The binder in this example covered a broad surface of an insect protein of the gamma-glutamylcyclotransferase family. That surface took in a helix near the target's C terminus, the tyrosine-bearing loop before it, and neighbouring patches of aromatic, aliphatic and charged side chains. All structures and binding effects described here were computed rather than measured, and may be mistaken.

The target sequence was MSAKMSGNLIKVFVYGTLKRGEPNHHWLTRPENGHSRFLCEAQTVVKFPLVIGTRYNIPFLLNKPGVGHNVHGEVYEVDDTMFANLDVLEDYPNYYDREIQQIKTENNEHIDCWLYLIKQFPEKLLSKRYLEKYNNSEALPYCESYVDSSKQDMYVQDELNHVKDGTK

The starting design, a three-helix minibinder of 77 residues, was MGMTEEQAEELYERIKKLFERLRKKHGLYPPAEEALEFFNKMMKRAKKMGFTEEDIKLIEKVKRRYISFLRKKILEE

Structure prediction before any mutation:
């Protein structure tokens, strides 16, 4: 007899740096962020512009349905904790939005998944090359850090010391 | 002793200035994930330094406020 997870599990479609083998996949696998389970590779039924927004190879999915391509990505099943953390990462609902979209699986099933996209964006992004699939590239690699870890630790300590200075 | 709202506002402005200085040096704002890690380190360190749960909630508000600002700036690049 297998144990079944019951409760409110949420399907999320990811198309960028959160995919397996991409730089931020660990956000989905960290136990402190909640639980996620990979389900399948898939693509959007509706076309969207997927563009690279900076020279650091940061992908943006633009809320302009019918423009661009059927975007390739991955479907995950996540718990409420993980979904809440994804909202923080994407800054929902301020400048990034989420909506339920039909996603076509490799078995030709249509399933409803949440996806994140940018609701307001500079028009110049629509003149960039539209991608079917995001991949980190050695020629234009995703930037994981431009401040080394020891300096980041120092800045953190400096700010906390500043807050505490009046109590010593 | 706990953080005040005025101290939280000052913290926000100091972090904003820090990242603006780094942006001028590097030519781009950091990815949102890097800024988020900075704040997560800050909250972990603050707990070890004896900041209260109320203080951590204020720092979390500063985090969310800065991430929103940063997301907008990254889009404008």
């Amino acid at each position: 007899m297998s144990a079944k997870m019951s409760g409110n599990l949420i399907k999320v479609f990811v198309y960028g740096t959160l995919k397996r083998g991409e730089p931020n996949h660990h956000w989905l696998t960290r136990p402190e962020n909640g639980h996620s389970r990979f389900l399948c590779e898939a693509q959007t039924v509706v076309k969207f512009p997927l563009v690279i927004g900076t020279r650091y190879n940061i992908p943006f999915l633009l809320n302009k349905p019918g423009v661009g391509h059927n975007v390739h990505g991955e479907v995950y099943e996540v718990d409420d904790t993980m979904f809440a953390n994804l909202d923080v990462l994407e800054d929902y609902p301020n400048y990034y939005d989420r909506e339920i979209q039909q996603i076509k699986t490799e078995n030709n099933e249509h399933i409803d998944c949440w996806l994140y996209l940018i609701k307001q964006f500079p028009e110049k992004l629509l003149s960039k090359r539209y991608l079917e699939k995001y991949n980190n590239s050695e020629a234009l690699p995703y930037c994981e850090s431009y401040v080394d870890s020891s300096k980041q630790d120092m800045y953190v300590q400096d700010e906390l010391n500043h807050v505490k200075d009046g109590t010593k | 002793m706990g953080m005040t709202e005025e101290q939280a506002e000052e913290l926000y402005e100091r972090i904003k200035k820090l990242f603006e200085r780094l942006r001028k040096k590097h030519g781009l704002y950091p990815p949102a994930e890097e800024a988020l890690e900075f704040f997560n380190k800050m909250m972990k360190r603050a707990k070890k330094m004896g900041f209260t749960e109320e203080d951590i909630k204020l720092i979390e508000k500063v985090k969310r406020r800065y991430i929103s600002f940063l997301r907008k700036k990254i889009l404008e690049e």

Each step applied a few swaps to the working design, the best found up to that point, and was judged against it.

The first step put lysine in place of Glu10, glutamate in place of Leu18 and methionine in place of Leu75. Predicted affinity decreased sharply. In the binder's first helix, Glu10 had hydrogen-bonded to the target's His162 and Leu18 had rested on its Tyr155. Leu75, in the third helix, had met the target's Phe60, Ile118 and Pro122. The variant could not be placed reliably on the target, so its contacts were unknown, though a charge against Tyr155 may have been costly. The starting design was kept.

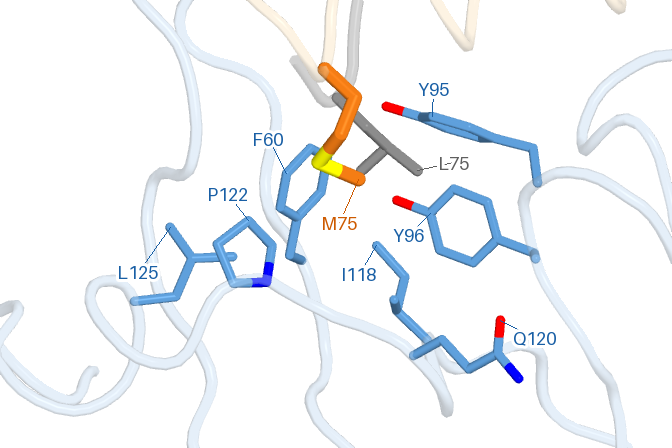
Methionine in place of Leu75 near the target's Phe60, Ile118 and Pro122, with the old side chain gray, the new one orange and target residues blue. These views use one predicted model apiece and draw its polar contacts as dashes; some don't hold up in repeat predictions, and the text doesn't count them.

Next came lysine in place of Leu28 and tryptophan in place of Tyr29, in the loop after the first helix. The pair was expected to enhance affinity. Leu28 had lain against the target's Arg55 and Tyr56, whereas Lys28 lay against Tyr56 and Tyr146 and made a backbone hydrogen bond to the latter. Tyr29 had only grazed these tyrosines, but Trp29 formed backbone hydrogen bonds to both and pressed against Tyr56. The loop seemed better anchored, and this variant became the working design.

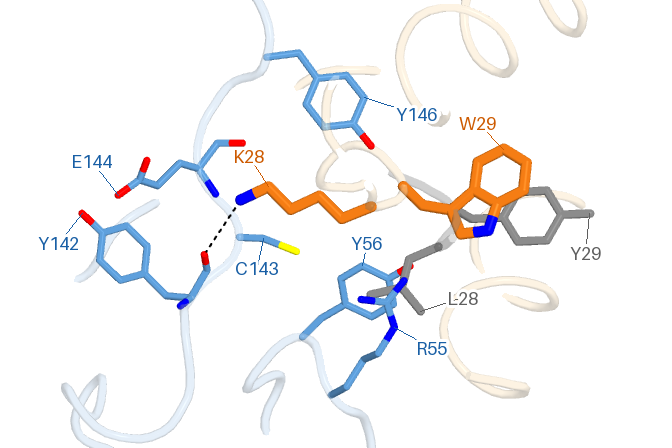
Lysine in place of Leu28 and tryptophan in place of Tyr29, beside the target's Arg55, Tyr56 and Tyr146.

Isoleucine in place of Arg14, tyrosine in place of Lys28 and glutamate in place of Arg45 were together predicted to impair binding severely. Arg14 had formed a salt bridge with the target's Glu159, Lys28 had held its loop tyrosines, and Arg45, in the second helix, had hydrogen-bonded to its Gln157. No dependable binding arrangement emerged. Removing three positive charges, two of them facing an acidic helix, was a plausible cause, and the swaps were dropped.

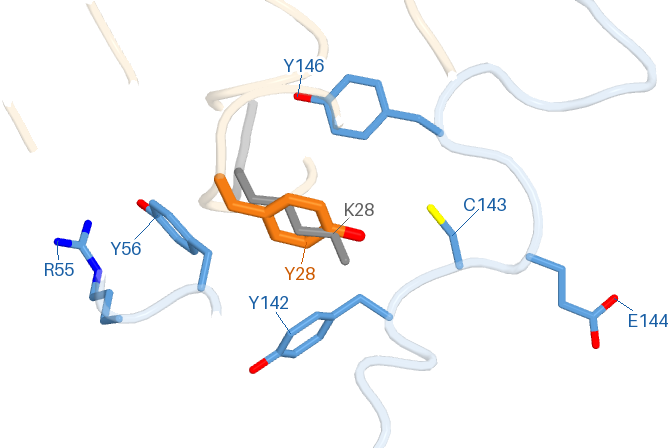
Tyrosine in place of Lys28, near the target's Tyr56 and Tyr146.

With aspartate in place of Glu33 and glutamine in place of Asn40, both in the second helix, predicted affinity fell steeply. Glu33 had hydrogen-bonded to the target's Thr17 and Asn24, and Asn40 to its Asn33 and Asn85. Each swap kept the functional group but changed its reach, which matters because hydrogen bonds demand close geometry. The model found no convincing complex to test that explanation, and neither swap was kept.

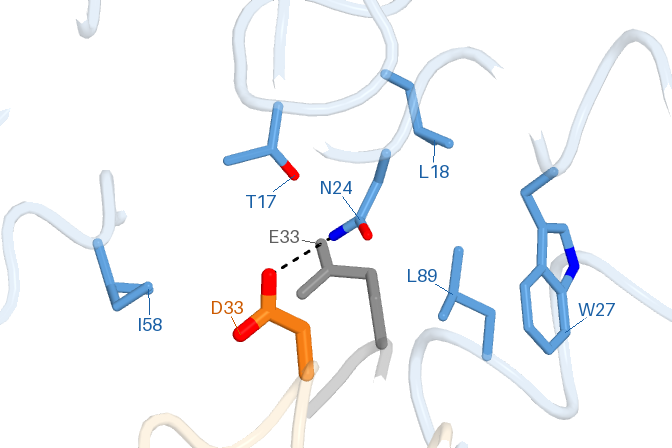
Aspartate in place of Glu33, near the target's Thr17, Asn24 and Trp27.

The following step tried tyrosine in place of Trp29 and methionine in place of Ala32. It was expected to reduce affinity greatly. The binder gave up the tryptophan that had lain on the target's Tyr56, and gained bulk where alanine had just brushed its Leu89. Either a looser loop or crowding might have been responsible, but the variant's position was too uncertain to tell. It was set aside.

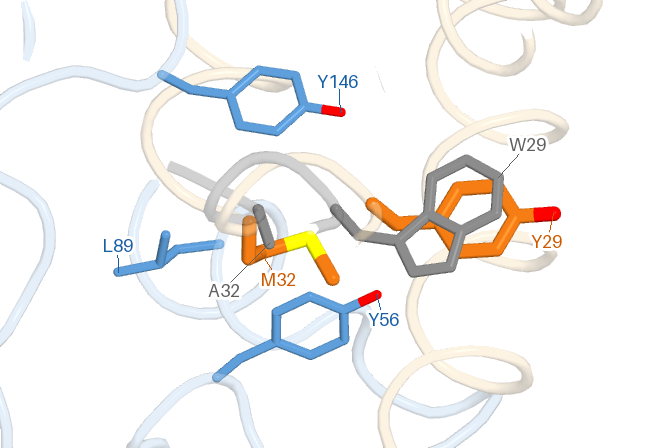
Tyrosine in place of Trp29 and methionine in place of Ala32, with the target's Tyr56, Leu89 and Tyr146.

Aspartate in place of Glu33 was then paired with valine in place of Leu36, and predicted affinity decreased. Asp33 still touched the target's Asn24 and Trp27 but made none of the glutamate's hydrogen bonds. Leu36 had reached the target's Trp27, Asn85, Val88 and Leu89, while valine reached only Trp27 and Val88. Both side chains appeared too short for their sites, and the working design stood.

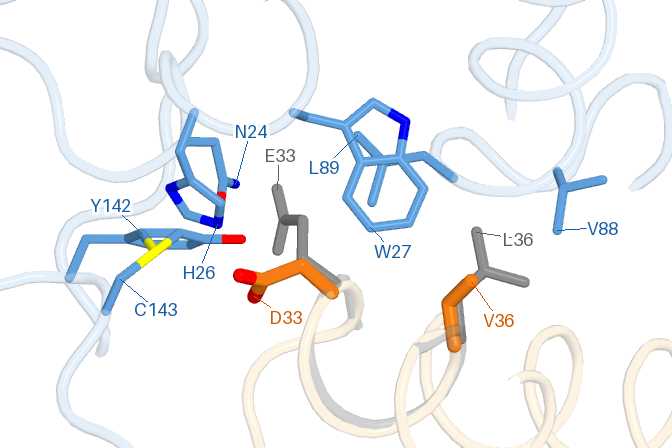
Aspartate in place of Glu33 and valine in place of Leu36, facing the target's Asn24, Trp27, Val88 and Leu89.

Tyrosine in place of Leu18, isoleucine in place of Leu36 and lysine in place of Arg71 were predicted to improve binding. Tyr18 offered an aromatic ring to the target's Tyr155, where leucine had sat. Ile36, unlike valine, preserved contact with the target's Leu89 as well as Trp27 and Val88. Lys71, in the third helix, kept the hydrogen bond to the Leu89 backbone and touched the target's Asp91, but lacked the arginine's salt bridge to Glu90. No single swap could be credited, and all three entered the working design.

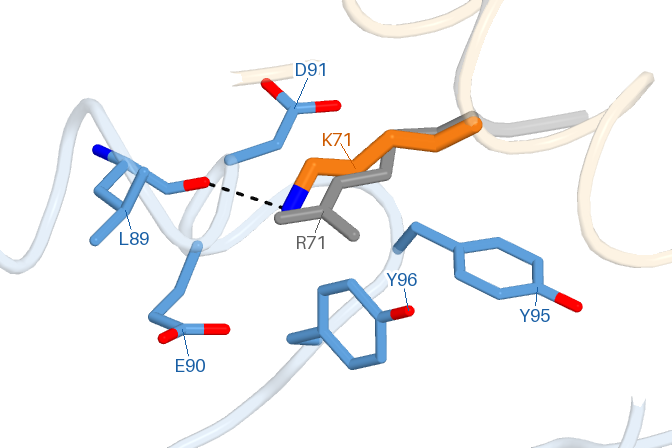
Lysine in place of Arg71, beside the target's Leu89, Glu90 and Asp91.

Valine in place of Ile15 and leucine in place of Pro31 left predicted affinity essentially unchanged. Position 15, in the first helix, only skimmed the target's Tyr155 with either residue. In the loop, Leu31 met the target's Tyr142 and Cys143 just as proline had. Elsewhere, Lys28 gained a hydrogen bond to the backbone of the target's Glu144 while Glu10 lost its bond to His162, perhaps an even trade. The swaps were not adopted.

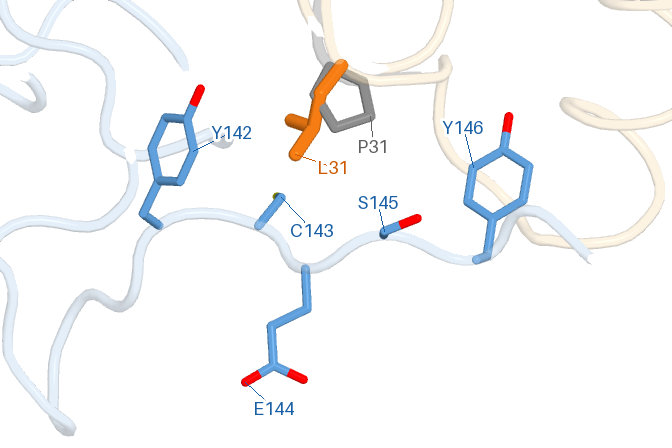
Leucine in place of Pro31, next to the target's Tyr142 and Cys143.

Leucine in place of Pro31, combined with lysine in place of Arg45, was likewise expected to have little effect on affinity. Leu31 made the same contacts as before. Lys45 lost the arginine's hydrogen bond to the backbone of the target's Asp153, but kept the bond to Gln157 and lay along Val156 and Leu160. Either long, basic side chain seemed acceptable here, and the working design stayed as it was.

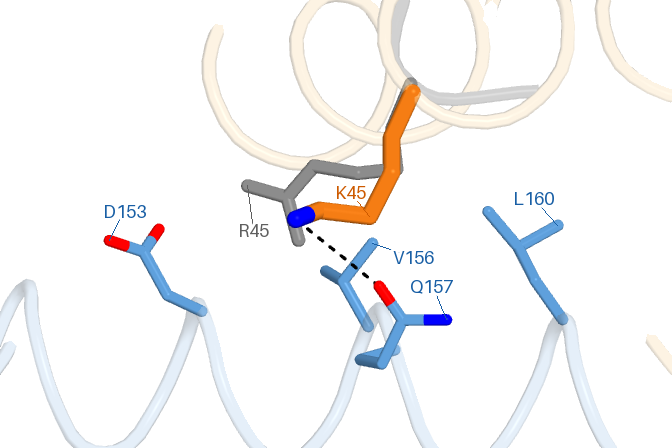
Lysine in place of Arg45, along the target's Asp153, Val156, Gln157 and Leu160.

The next variant carried glutamine in place of Arg14, arginine in place of Phe51 and valine in place of Ile74. Its predicted affinity was far lower. Gln14 lost the salt bridge to the target's Glu159 and the contact with His162. Phe51, in the loop after the second helix, had covered the target's Leu160, Val163 and Lys164, whereas arginine made only hydrogen bonds to the backbone there. Val74 still touched the target's Tyr56. The lost charge pair and nonpolar cover were the likeliest causes, and the variant was discarded.

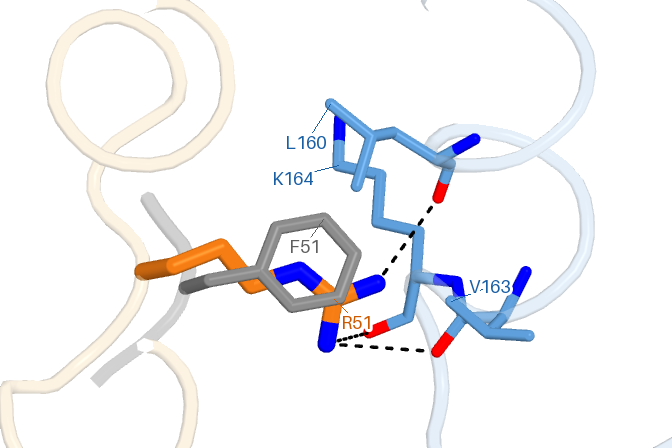
Arginine in place of Phe51, against the target's Leu160, Val163 and Lys164.

Leucine in place of Lys28 and isoleucine in place of Phe38 were predicted to impair binding markedly. Leu28 kept the backbone hydrogen bond to the target's Tyr146, but its packing shifted from that residue to Arg55. Phe38, in the second helix, had spanned the target's Gln152, Tyr155 and Val156, and the smaller isoleucine no longer reached Val156. Thinner packing at either site could have accounted for the result. Lys28 and Phe38 were retained.

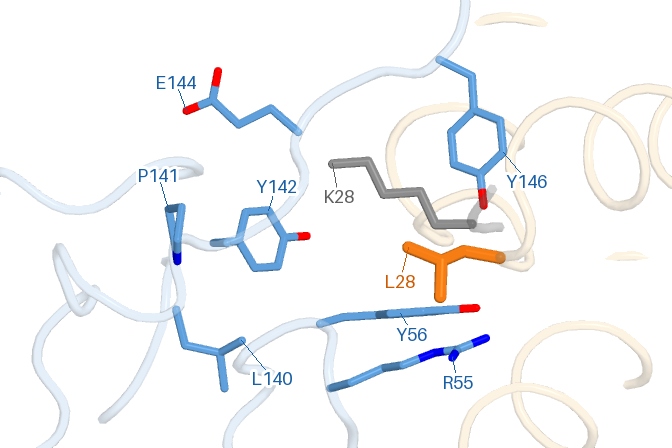
Leucine in place of Lys28, among the target's Arg55, Tyr56 and Tyr146.

A large decrease in predicted affinity followed from aspartate in place of Trp29 and lysine in place of Glu33. The first swap removed the ring that had rested on the target's Tyr56. The second reversed the charge of a residue hydrogen-bonded to its Asn24 and Tyr142, and lysine's amino group cannot accept such bonds as a carboxylate does. The variant had no trustworthy placement from which to learn more, and was abandoned.

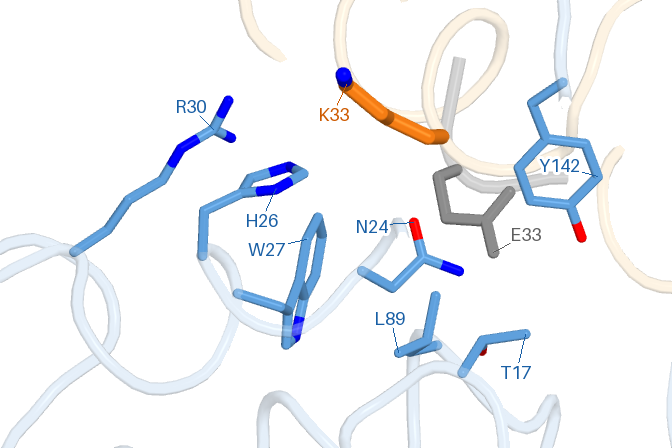
Lysine in place of Glu33, near the target's Asn24, Trp27 and Tyr142.

Methionine in place of Phe19, together with leucine in place of Pro31, was expected to enhance affinity. Neither residue at position 19, in the first helix, made lasting contact with the target, and Leu31 touched Tyr142 but no longer Cys143. The binder's Leu11 newly met the target's Glu159, and the exchange of hydrogen bonds at Lys28 and Glu10 recurred. These contacts did not readily explain the gain. Because Leu31 had appeared in two neutral steps, Met19 may have helped by adjusting the binder's own packing, though it was never tried alone. Both swaps were carried forward.

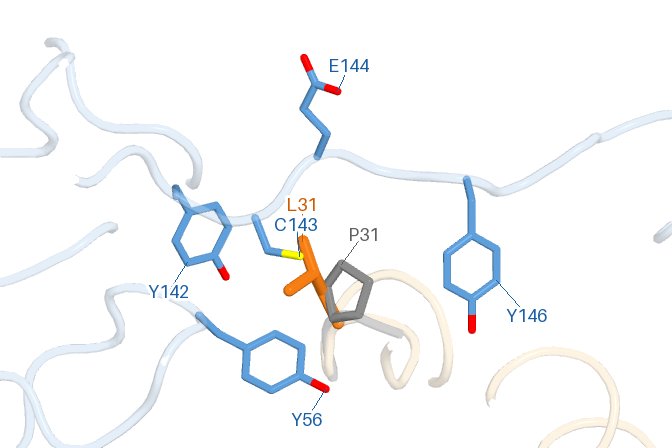
Leucine in place of Pro31, beside the target's Tyr142 and Cys143.

With arginine in place of Glu33 and glutamine in place of Glu77, affinity was expected to be much reduced. Arg33 still hydrogen-bonded to the target's Asn24 but lost Tyr142 and Trp27. Glu77, at the binder's C terminus, had formed a salt bridge with the target's Arg55 and a hydrogen bond to Tyr56, while glutamine made just a hydrogen bond to Arg55. Both carboxylates appeared well matched to their partners, and both stayed.

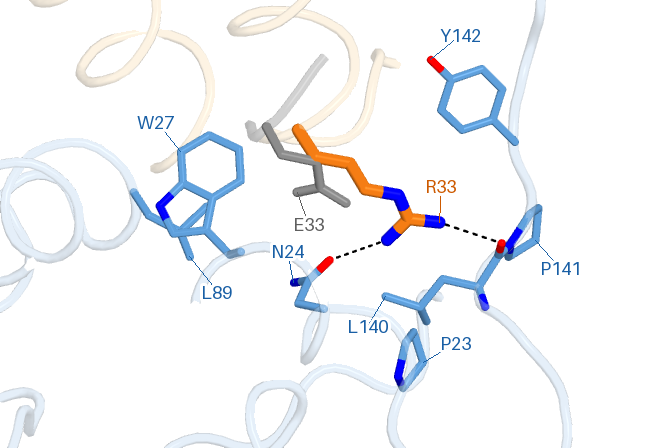
Arginine in place of Glu33, near the target's Asn24, Trp27 and Tyr142.

Glutamine in place of Lys63 and histidine in place of Leu75, both in the third helix, were predicted to impair binding substantially. Lys63 had scarcely reached the target's Val88, so little contact was lost there. Leu75 had nestled against the target's Phe60, Tyr95 and Pro122. Histidine gained a hydrogen bond to Tyr95 and contact with Tyr96 but left Pro122. A polar ring probably suited this largely nonpolar site poorly, and the pair was rejected.

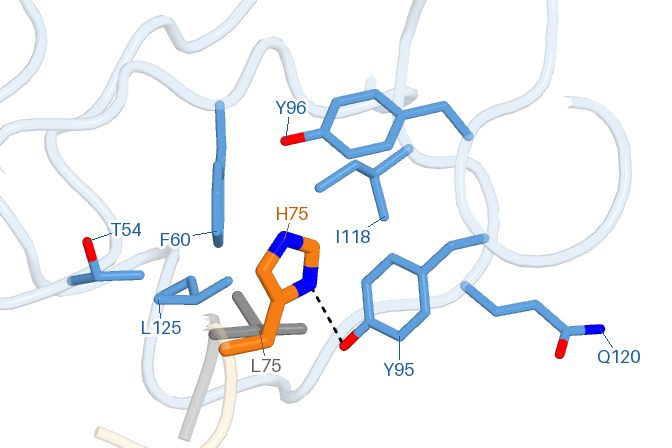
Histidine in place of Leu75, among the target's Phe60, Tyr95 and Tyr96.

Predicted affinity also dropped far with methionine in place of Lys63 and threonine in place of Leu75. Met63 remained at the fringe of the target's Val88. The short, polar Thr75 only grazed the target's Thr54 and Phe60, apparently leaving the leucine's site unfilled. The binder's Trp29 and Glu77 also ceased to lie against the target's Tyr56. The working design was unchanged.

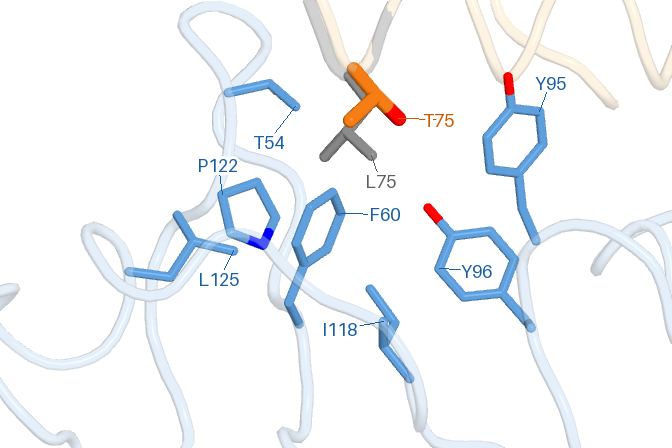
Threonine in place of Leu75, near the target's Thr54, Phe60, Tyr95 and Pro122.

Isoleucine in place of Tyr18 and methionine in place of Leu31 were expected to reduce affinity. Both kept their old partners, the target's Tyr155 and Tyr142 respectively, and Ile18 added Glu159 while Met31 added Tyr56. Broader contact was thus no guarantee of a better prediction. Loss of the aromatic ring at 18, or of the backbone hydrogen bond between the binder's Arg14 and the target's Tyr155, might have outweighed it. Neither swap was taken up.

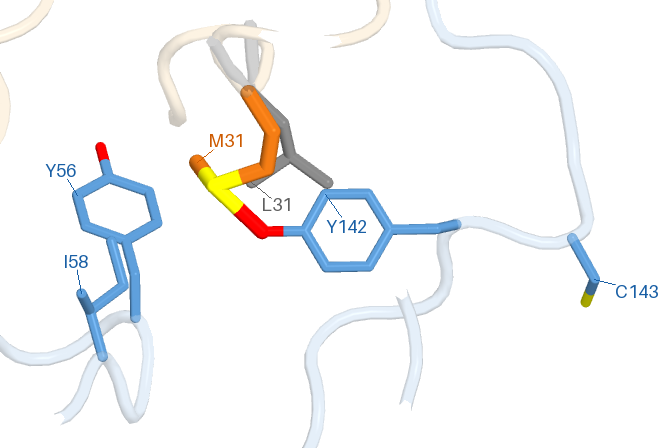
Methionine in place of Leu31, next to the target's Tyr56 and Tyr142.

Another step introduced methionine in place of Glu34, arginine in place of Lys71 and tyrosine in place of Glu77. Predicted affinity decreased greatly. Met34, in the second helix, touched the target's Tyr146 and Val147 but lost the glutamate's hydrogen bond to Ser145. Tyr77 merely leaned on the target's Arg55, without the salt bridge or the bond to Tyr56. Since Arg71 reproduced the lysine's contacts, the two missing carboxylates were the more likely cause. These swaps were dropped.

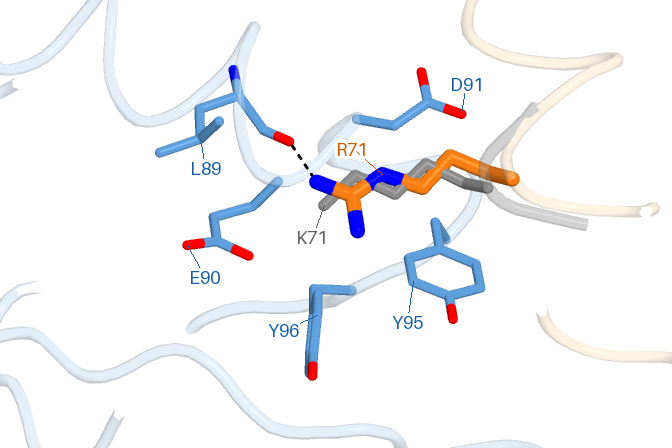
Arginine in place of Lys71, beside the target's Leu89, Glu90, Asp91 and Tyr95.

The best design overall was therefore the one that had acquired Tyr18, Met19, Lys28, Trp29, Leu31, Ile36 and Lys71. It was predicted to bind far better than the starting design, with a confidently modelled interface. Its sequence was MGMTEEQAEELYERIKKYMERLRKKHGKWPLAEEAIEFFNKMMKRAKKMGFTEEDIKLIEKVKRRYISFLKKKILEE

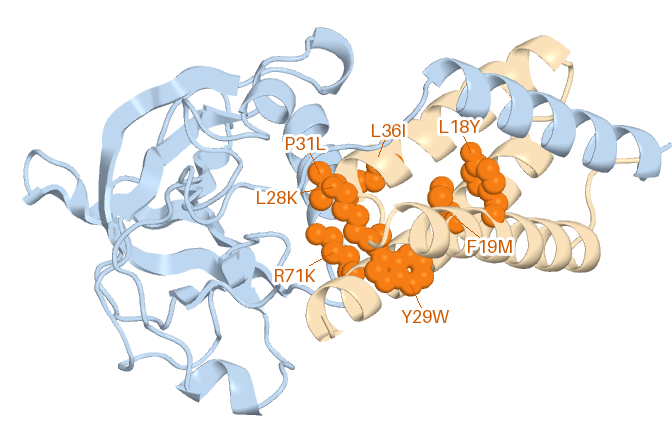
The whole final complex, with the target pale blue, the binder pale orange and the side chains that differ from the start as orange spheres.

Against the target's C-terminal helix, the predictions favored aromatic binder residues at 18 and 38 around Tyr155 and phenylalanine at 51 over Leu160 and Val163. They also favored arginine at 14 opposite Glu159, and accepted arginine or lysine at 45. At the target's Tyr56 and Tyr146, the preferred binder loop carried Lys28 and Trp29. Binder position 36 did best with isoleucine or leucine reaching the target's Trp27, Val88 and Leu89, and position 75 with leucine against Phe60, Tyr95 and Pro122. Glutamates were favored at 33 for the target's Asn24 and Tyr142, at 34 for Ser145 and at 77 for Arg55.

The predictions went against shortening or reversing the charge of Glu33, removing charges that had partners on the target, and putting small or polar side chains on nonpolar patches. Because swaps were always made in groups, these preferences remained inferences about the individual positions.